# Substitutions at a nanobody interface with a STAS domain

The binder covered a surface formed by the target's N-terminal strand, neighbouring loops, and the helices and tail toward its C-terminus. The target was a STAS domain-containing protein from Actinomycetes, and the binder was a 112-residue nanobody. All structures and binding outcomes are predictions, with no experimental measurements behind them.

Target sequence: LVVYRYDSPLFFANAEDFLRRAEAAVAAAHHPVHWFLLNAEANVEVDLTAVDTLDLLRDRLAARGVEFTMARVKQDLHDQLAAAGFVDRVSEDRIFATLPTAVRAYAAWHREHLGGTPDGLPREILGP

Starting nanobody: EVQLVESGGGLVQAGGSLRLSCVASGITLGIYLMAWYRQPPGNERDWVATILDEYTFYADSVKGRFTVSRDNAKNTLYLQMNSLEPEDTATYYCWDFNHRIWGQGTLVTVSS

Co-folded model of the target and the binder:
């Protein structure tokens, strides 16, 4: 799991910078990465170029065995992604309302596919 | 290369306060999923607190006394420790989940 946030708007002028930084965050991990989790709180809207870049990122991550997931997608952004078909491609069960919910979903996925809980996720984060 | 460096440890009297800092270097990384752990002398490393973006989580033994916070402009994680007890004596480590790296630690000694 890599948790990432892009603190600038997602549109054509920033799309390549976003792609480069997101891939660098995954490449900098010193362990196998299974999920990439984008905290989309700062990304309130997208244009068509940014959607294409999100699809490219998702495809490149998938080639490495990394699943693209999102959290804190505001309504305007969600509607734009849905209109572009991106929500269907990612799947609603990989778009989360909160970061703790996304981390809990990752822990459940890890238990089912790899056994046990991920290192560094204490029981208190997992909640009741 | 990503590195974590803790500072702010030292000797303090029981009931006192310290603020620990953990500076992340080598990347333009926000403080999104990081934790504080501590290792008391002769014991295993215990979880203390975690920050997940705007969310914070604490071990029961430190709730209400310790506060984790961050300053992303400085790439720094903080641990404010109040009402310190002799049982809080340990080497304190920060942990970055994304890179699975530890800092080198900072020693906190609480005298009775």
């Amino acid at each position: 799991l890599v948790v990432y946030r892009y603190d600038s708007p997602l549109f054509f002028a920033n799309a390549e910078d976003f792609l480069r930084r997101a891939e660098a965050a995954v490449a900098a991990a010193h362990h196998p990465v299974h999920w990439f989790l984008l905290n989309a709180e700062a990304n309130v809207e997208v244009d068509l170029t940014a959607v294409d870049t999100l699809d490219l990122l998702r495809d490149r991550l998938a080639a490495r065995g990394v699943e693209f997931t999102m959290a804190r997608v505001k309504q305007d952004l969600h509607d734009q992604l849905a209109a572009a078909g991106f929500v269907d491609r990612v799947s609603e069960d990989r778009i989360f309302a909160t970061l703790p919910t996304a981390v809990r979903a990752y822990a459940a996925w890890h238990r089912e596919h790899l056994g046990g809980t991920p290192d560094g996720l204490p029981r208190e984060i997992l909640g009741p | 290369e990503v590195q974590l460096v803790e500072s702010g440890g030292g000797l303090v009297q029981a009931g006192g306060s310290l603020r620990l800092s953990c500076v992340a270097s080598g990347i333009t990384l926000g403080i999104y999923l990081m934790a504080w752990y501590r290792q008391p002398p002769g014991n295993e490393r215990d979880w203390v607190a975690t920050i997940l973006d705007e969310y914070t989580f604490y071990a029961d033994s430190v709730k209400g006394r310790f506060t984790v916070s961050r300053d992303n402009a400085k790439n720094t994680l903080y641990l404010q420790m109040n009402s310190l007890e002799p049982e809080d004596t340990a080497t304190y480590y920060c942990w970055d989940f994304n890179h699975r790296i530890w800092g080198q630690g900072t020693l906190v000694t609480v005298s009775s």

Numbering is sequential along each chain and follows no antibody scheme. Each step altered the parent, meaning the best design so far. Substitutions always refer to the binder, and target residues are labelled as such.

## The binding loops and the target's N-terminal strand

Step 1 introduced Phe97→Trp/Asn98→Thr into CDR3. Phe97 had rested against target Leu1, Gly120 and Leu121, while Asn98 touched target Val2 and hydrogen-bonded to the backbone of target Val3. The pair was predicted to impair binding. Trp97 kept its neighbours and bonded to the backbone of target Asp119, but Thr98 had only a backbone hydrogen bond to target His31. Losing the link to the strand may have outweighed these gains.

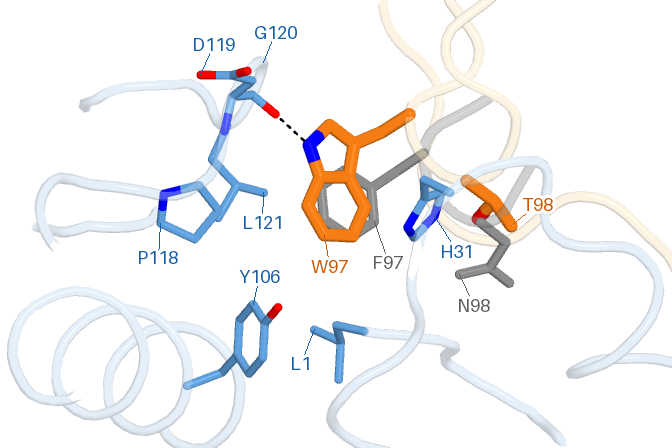
Phe97→Trp/Asn98→Thr near target Leu1, His31 and Asp119, with old side chains gray, new ones orange and target residues blue. In every panel, a dashed line is a polar contact in that particular model; the text goes by what most predictions agree on, which may be fewer bonds.

Step 2 made Tyr32→Leu/Leu52→Gly/Glu54→Asn/Asn98→Ser. Tyr32 had lain against target Arg5 and bonded to its backbone, Leu52 covered target Leu99, Pro100 and Val103, Glu54 sat near the like-charged target Glu41, and Asn98 held the strand. The mutant was expected to bind far less avidly than the parent. No reliable pose emerged, possibly because all three loops lost side-chain support at once.

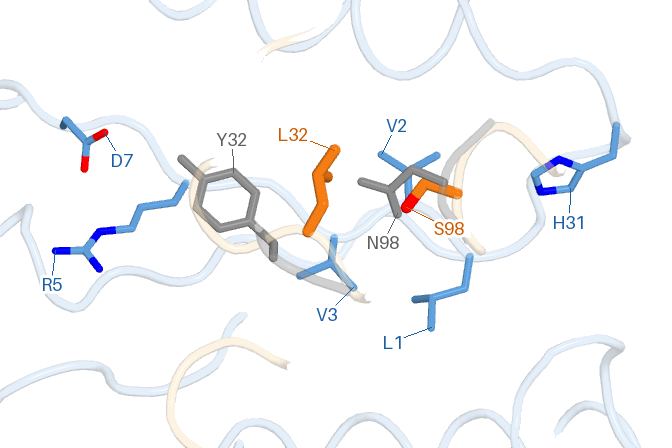
Asn98→Ser and Tyr32→Leu, overlaid on the parent's pose, near target Val2, Val3 and Arg5.

Step 3 combined Tyr32→Ile/Arg100→Val, replacing the partners of target Arg5 and His31, respectively. The modelled interface bound worse. Ile32 lay along target Val3, Tyr4 and Arg5, and Val100 still met target His31. However, the hydrogen bond from position 32 and the contact of binder Asn98 with target Val2 disappeared, suggesting that nonpolar contact was an inadequate replacement.

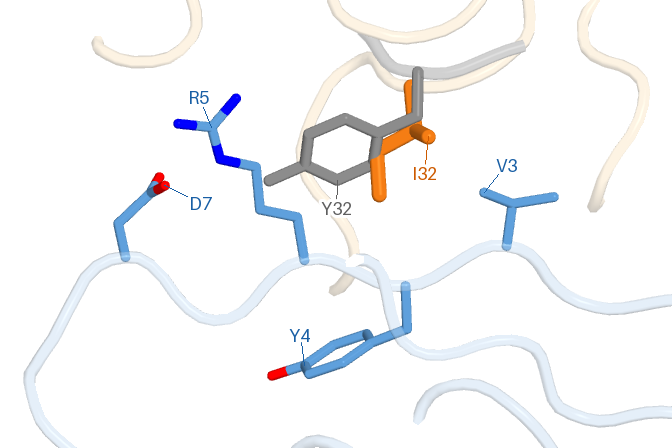
Tyr32→Ile beside target Val3, Tyr4 and Arg5.

Step 4 made Tyr32→Gly/Leu52→Val/Tyr55→Trp/Asn98→Ile. Tyr32 and Asn98 had bonded to the target's N-terminal backbone, Leu52 covered the helix at target Leu99, and Tyr55 touched target Pro100. Together these were a large predicted setback. The binder could not be placed with confidence, perhaps because neither glycine nor isoleucine offers a side-chain hydrogen bond.

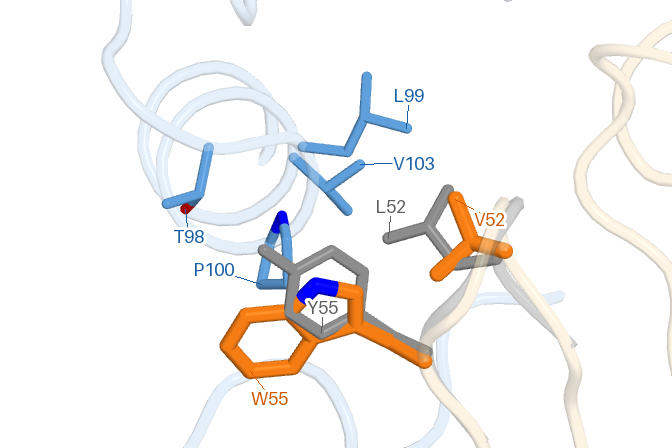
Tyr55→Trp and Leu52→Val, overlaid on the parent's pose, near target Leu99 and Pro100.

## CDR2 and the helix around target Pro100

Step 5 introduced Leu52→Val/Phe57→Tyr. Leu52 had contacted target Leu99, Pro100 and Val103, and Phe57 target Pro100 and Ile125. Predicted binding strength was higher, and this variant became the parent. Val52 retained target Leu99 and Pro100, while Tyr57 kept target Ile125 and hydrogen-bonded to target Arg104.

The pose also shifted. Binder Leu29, Tyr55 and Trp95 gained contacts, Tyr32 lost its hydrogen bond, and Asp53 exchanged target Arg5 and Asn39 for target Arg72. The smaller valine and the added hydroxyl may have favored this seating, although their contributions were not separated.

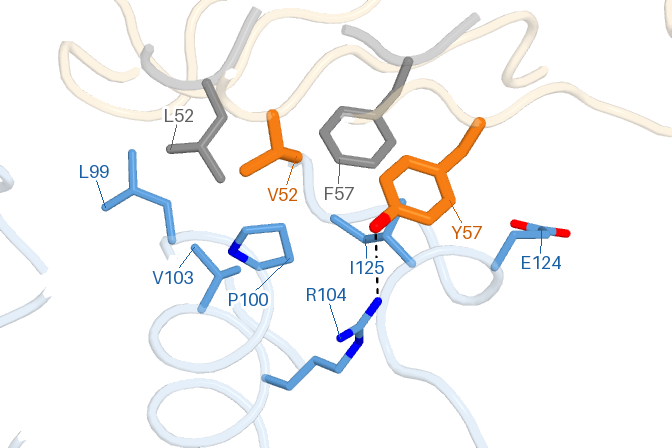
Leu52→Val/Phe57→Tyr against target Leu99, Pro100, Arg104 and Ile125.

Step 6 made Asp53→Asn/Trp95→His. Asp53 had formed a salt bridge with target Arg72 and touched target Leu99, while Trp95 lay against target Gly120 and bonded to its backbone. Modelling suggested a far less potent binder, and its position was uncertain. Asparagine resembles aspartate in shape but lacks its charge, so loss of the salt bridge was a plausible cause, alongside the smaller ring at position 95.

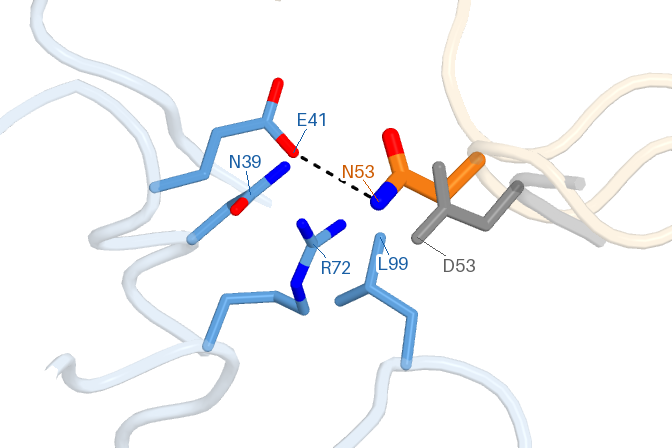
Asp53→Asn near target Asn39, Glu41, Arg72 and Leu99.

Step 7 paired Gly30→Arg/Tyr55→Trp. Gly30 had no stable partner, and Tyr55 rested on target Thr98 and Pro100. The combination weakened predicted binding. Trp55 kept both contacts, and Arg30 formed a salt bridge with target Asp7 while approaching the like-charged target Arg5. Binder Leu29 lost target Val2 and Trp95 lost its hydrogen bond, so the cost may have arisen elsewhere in the interface.

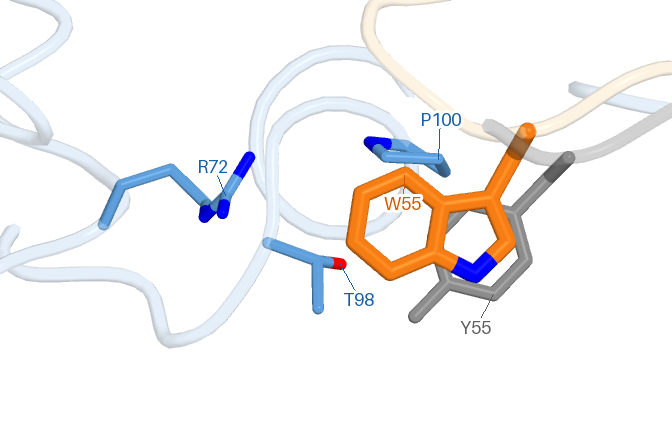
Tyr55→Trp beside target Arg72, Thr98 and Pro100.

Step 8 made Thr50→Tyr/Asp53→Ala/Tyr57→Trp/Asn98→Phe. Thr50 had touched target Pro122 and Ile125, and the other three made polar links to target Arg72, Arg104 and the Val3 backbone, respectively. The mutant was predicted to bind much less avidly and had no dependable pose. Adding bulky rings while removing polar anchors probably spoiled the fit.

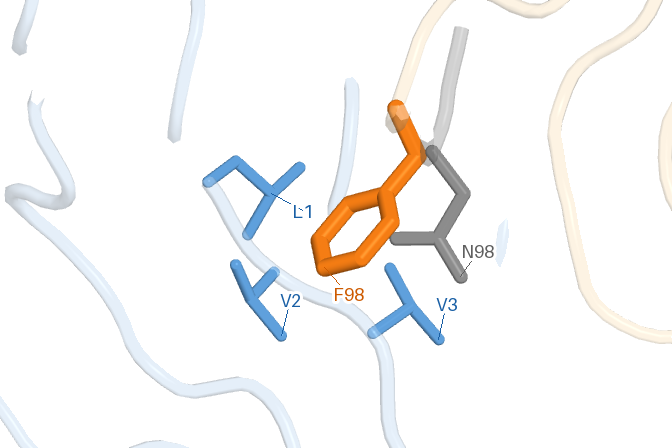
Asn98→Phe, overlaid on the parent's pose, beside target Leu1, Val2 and Val3.

## CDR1 and the polar patch around target Arg5

Step 9 introduced Leu29→Thr/Gly30→Arg/Tyr32→Asp/Arg100→Lys. Leu29 had touched target Val2 and Ala25, Gly30 had no steady partner, Tyr32 met target Val3 and Leu99, and Arg100 met target His31. The computed interface bound better, and all four substitutions were carried forward.

Thr29 lay against target Tyr4 and Arg30 against target Arg5. Asp32 kept the tyrosine's contacts and added a hydrogen bond to target Asn39, while Lys100 added a salt bridge to target Asp119. These polar links may explain the gain. Gly30→Arg had also appeared in step 7, with the opposite outcome, so its own effect remained unclear.

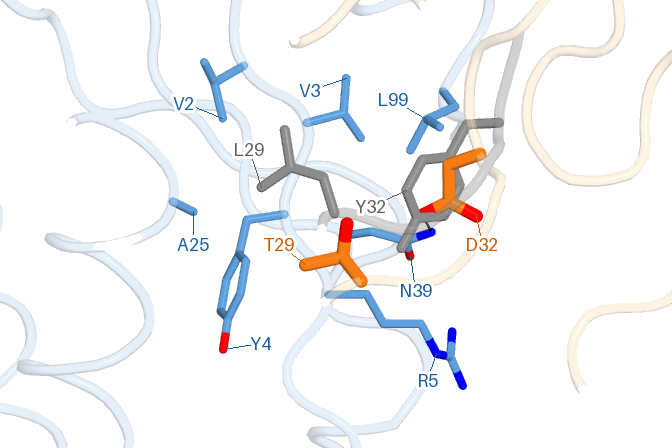
Tyr32→Asp and Leu29→Thr near target Val3, Tyr4, Asn39 and Leu99.

Step 10 made Asp32→Ser/Leu33→Ile/His99→Asn/Lys100→Arg. Asp32 had bonded to target Asn39, Leu33 touched target Val3, His99 touched target Ala28, and Lys100 paired with target Asp119. The set was a predicted setback. Ser32 met only target Val3, Ile33 and Asn99 merely grazed the target, and Arg100 formed no salt bridge. Loss of the polar links gained in step 9 was a likely contributor.

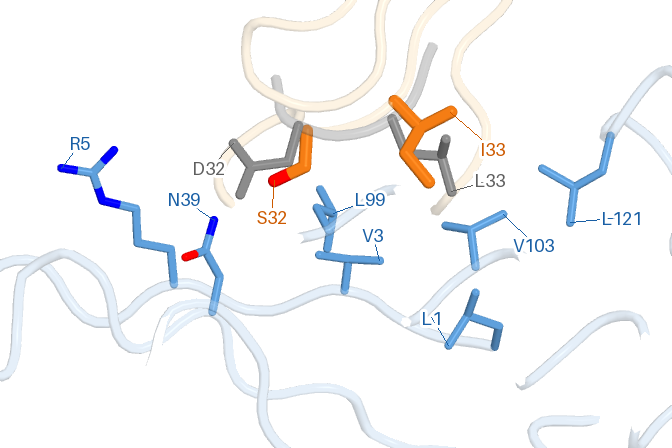
Asp32→Ser and Leu33→Ile near target Val3, Asn39 and Leu99.

Step 11 combined Arg30→Ala/Asp32→Glu. Arg30 had lain against target Arg5, and Asp32 contacted target Val3, Asn39 and Leu99. Predicted binding strength fell far below the parent's. Ala30 hardly reached the target, while Glu32 paired with target Arg5 and still bonded to target Asn39 but left the two nonpolar residues. Binder Thr29, Tyr57 and Lys100 also lost interactions. The longer acid may have displaced the binder, though removal of the arginine could equally have contributed.

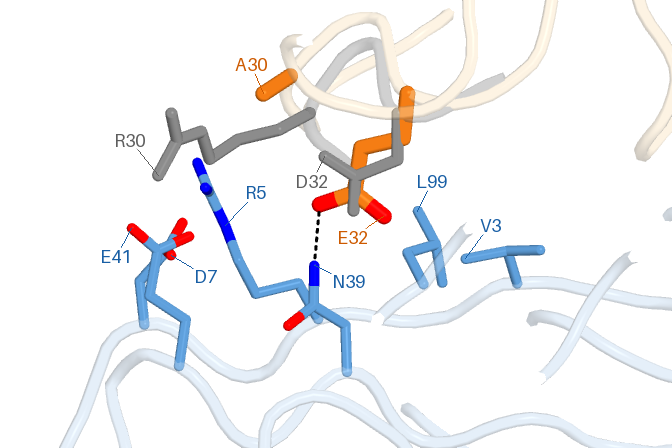
Asp32→Glu/Arg30→Ala near target Val3, Arg5 and Asn39.

## The C-terminal tail and the helical patch

Step 12 made Asp53→Glu/Tyr55→Met/Tyr57→Phe/Trp95→Ser. Asp53 had paired with target Arg72, Tyr55 touched target Pro100, Tyr57 bonded to target Arg104, and Trp95 skimmed target Asp119 and Gly120. The variant appeared less potent in the model, and its pose shifted. Glu53 and Met55 kept those partners, Ser95 made no steady contact, and Phe57 lay along target Pro122, Glu124 and Ile125. New framework and CDR2 contacts with the tail apparently did not offset the losses, which included the bond to target Arg104.

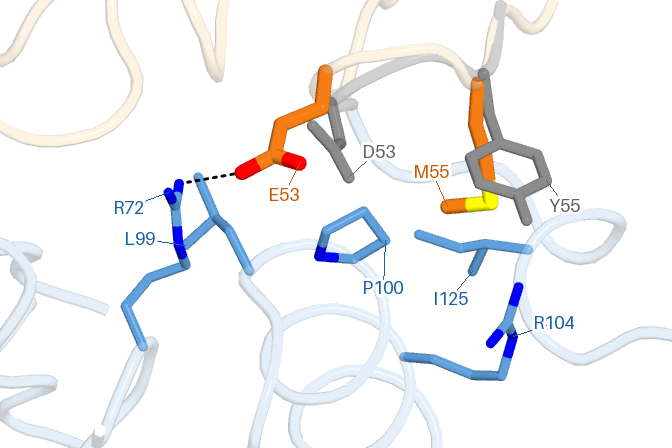
Asp53→Glu and Tyr55→Met near target Arg72, Leu99 and Pro100, with the parent overlaid on the new pose.

Step 13 paired Leu33→Ile/Tyr55→Trp. Leu33 had touched target Val3, and Tyr55 target Pro100. The pair improved predicted binding and was carried forward. Ile33 kept its partner, and the broader ring of Trp55 spanned target Thr98 and Pro100. Binder Asp32 gained a salt bridge with target Arg5, while Lys100 lost its own with target Asp119. Both substitutions had appeared in unfavorable combinations earlier, so any benefit probably depended on the surrounding residues.

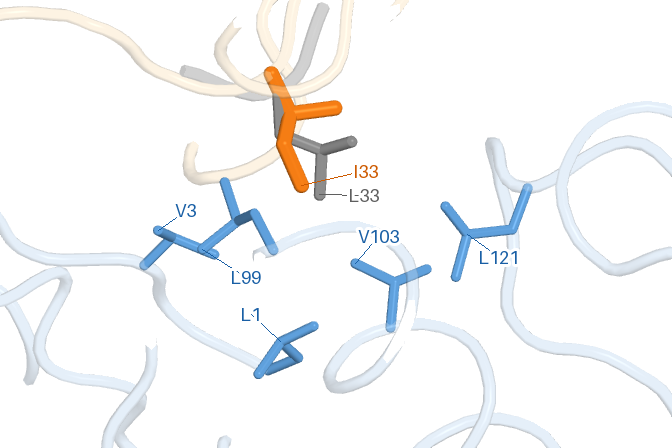
Leu33→Ile near target Val3, Leu99 and Val103.

## Side chains facing the target's strand and helix

Step 14 made Asp32→Ser/His99→Asn. Asp32 had engaged target Val3, Arg5, Asn39 and Leu99, and His99 touched target Ala28. The mutant was expected to bind far less avidly. Ser32 retained only target Val3, and Asn99 brushed target Ala28 and His31. Binder Thr29 also lost its hydrogen bonds and Ile33 its contact, suggesting that the aspartate helped to seat the whole of CDR1.

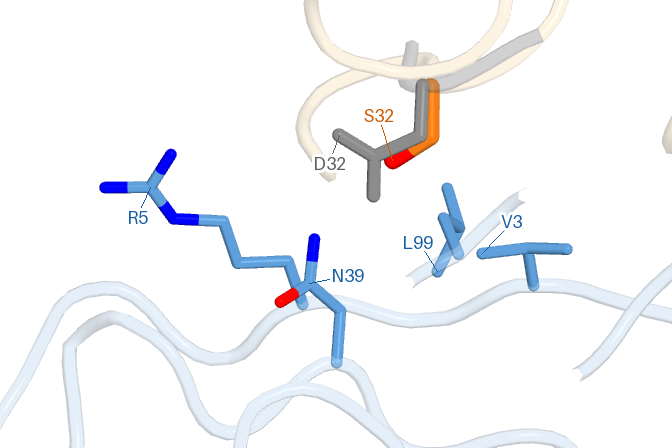
Asp32→Ser beside target Val3, Arg5, Asn39 and Leu99.

Step 15 introduced Thr29→Glu/Asp32→Trp. Thr29 had touched target Tyr4 and bonded to target Asp7 and the Arg5 backbone, while Asp32 made polar links to target Arg5 and Asn39. The modelled interface bound much worse. Glu29 had no stable partner, perhaps because target Asp7 repelled it. Trp32 touched the same residues as the aspartate but formed neither polar link, and binder Arg30 lost its salt bridge with target Glu41.

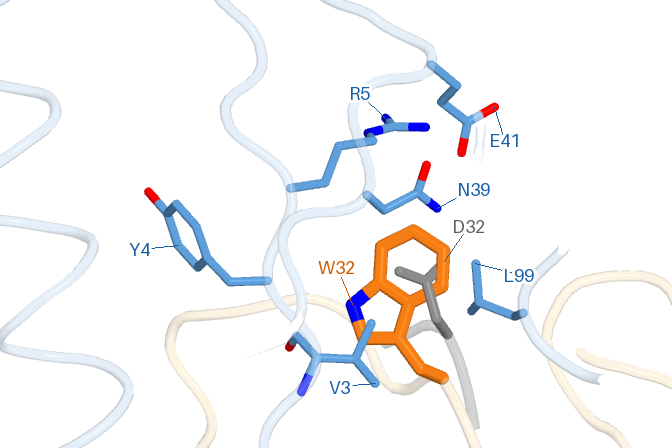
Asp32→Trp among target Val3, Arg5, Asn39 and Leu99.

Step 16 restored starting residues through Thr29→Leu/Val52→Leu/Trp55→Tyr/Lys100→Arg. Thr29 had bonded to target Arg5 and Asp7, Val52 and Trp55 together covered target Thr98 to Pro100, and Lys100 bonded to the backbone of target Asp119. The reversion was a predicted setback. Leu29 reached target Ala25 and Leu52 target Val103, but Tyr55 lost target Thr98, and the hydrogen bonds from positions 29 and 100 vanished. The added nonpolar contact apparently did not compensate.

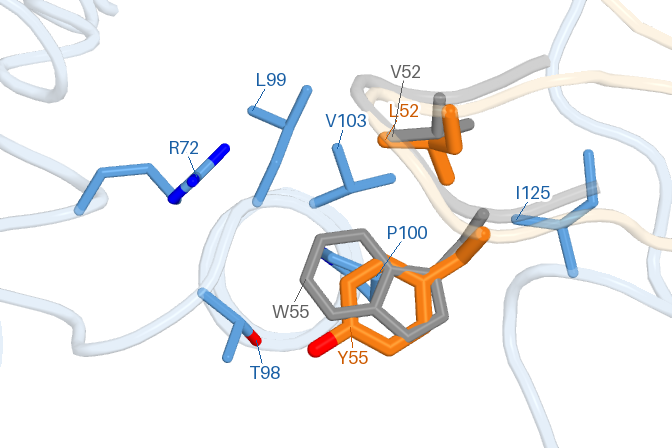
Val52→Leu and Trp55→Tyr against target Thr98, Leu99, Pro100 and Val103.

Step 17 made Arg30→Asp/Lys100→Met. Arg30 had lain against target Arg5 and paired with target Glu41, while Lys100 contacted target His31 and Asp119. Computed binding strength was far lower than the parent's. Asp30 only skimmed target Val3 and Tyr4, Met100 touched target His31 and Gly120, and binder Thr29 lost its contacts. Although an acid might seem to suit target Arg5, the nearby target Asp7 and Glu41 may have repelled it.

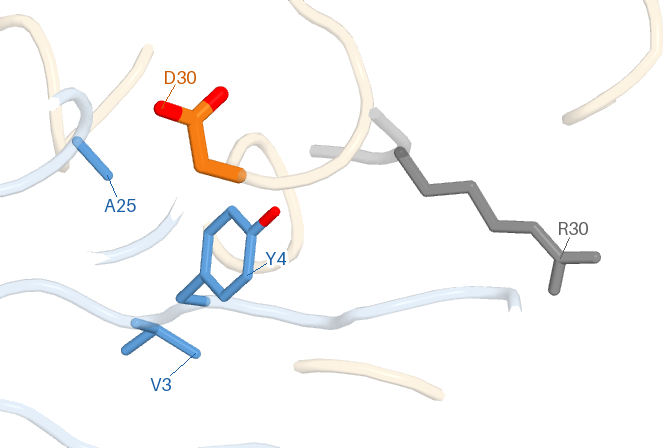
Arg30→Asp near target Val3, Tyr4 and Ala25, with the parent overlaid on the new pose.

Step 18 combined Asp32→Thr/Thr50→Phe/Val52→Arg/Phe97→Ile. Asp32 had linked target Arg5 and Asn39, Thr50 touched target Ile125, Val52 met target Leu99 and Pro100, and Phe97 met target Leu1 and Leu121. The predictions indicated a far less potent binder, with no trustworthy pose. Removing the acid while placing a long, charged side chain against a nonpolar patch may have been responsible.

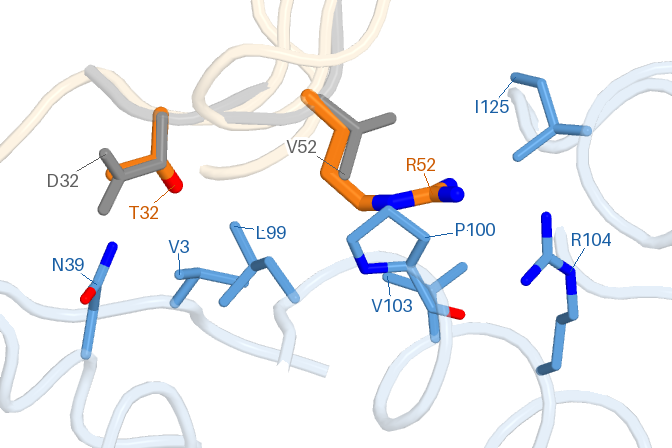
Val52→Arg and Asp32→Thr, overlaid on the parent's pose, near target Val3, Asn39, Leu99 and Pro100.

## The resulting interface

The best design came from step 13 and carried Leu29→Thr/Gly30→Arg/Tyr32→Asp/Leu33→Ile/Leu52→Val/Tyr55→Trp/Phe57→Tyr/Arg100→Lys. It was predicted to bind far better than the starting nanobody, and its interface was modelled with confidence.

Final sequence: EVQLVESGGGLVQAGGSLRLSCVASGITTRIDIMAWYRQPPGNERDWVATIVDEWTYYADSVKGRFTVSRDNAKNTLYLQMNSLEPEDTATYYCWDFNHKIWGQGTLVTVSS

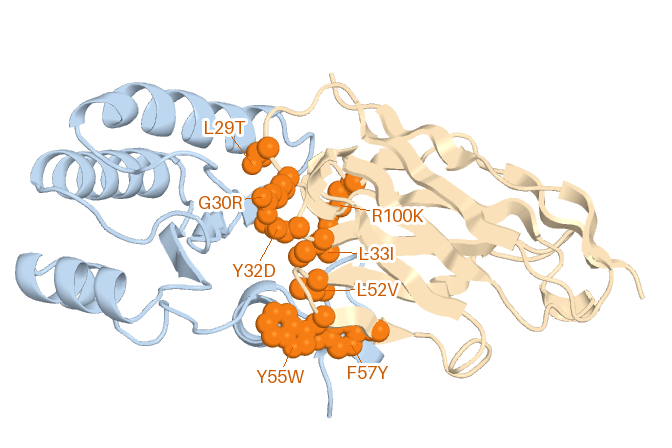
The final complex, with the target pale blue, the binder pale orange and side chains that differ from the start as orange spheres.

Every step changed several residues, so individual preferences remain inferences. In CDR1, the predictions favored a short acid at position 32 for target Arg5 and Asn39, a small hydroxyl side chain at 29 for target Asp7 and the adjacent backbone, and arginine at 30 for target Glu41.

In CDR2, they favored compact Val52 and broad Trp55 over target Thr98 to Pro100, an acid at 53 for target Arg5 and Arg72, and the Tyr57 hydroxyl for target Arg104. In CDR3, they favored keeping Phe97 against target Leu1 and Leu121, Asn98 on the strand backbone and His99 against target Ala28, with Lys100 reaching target Asp119.

The predictions disfavored combinations that replaced Asp32, put acids at 29 or 30, neutralized Asp53, removed Asn98, or introduced a large ring at 50 or a charge at 52. Overall, they favored close nonpolar contact on the target's helix and tail, with polar side chains of matching length and charge along its N-terminal strand.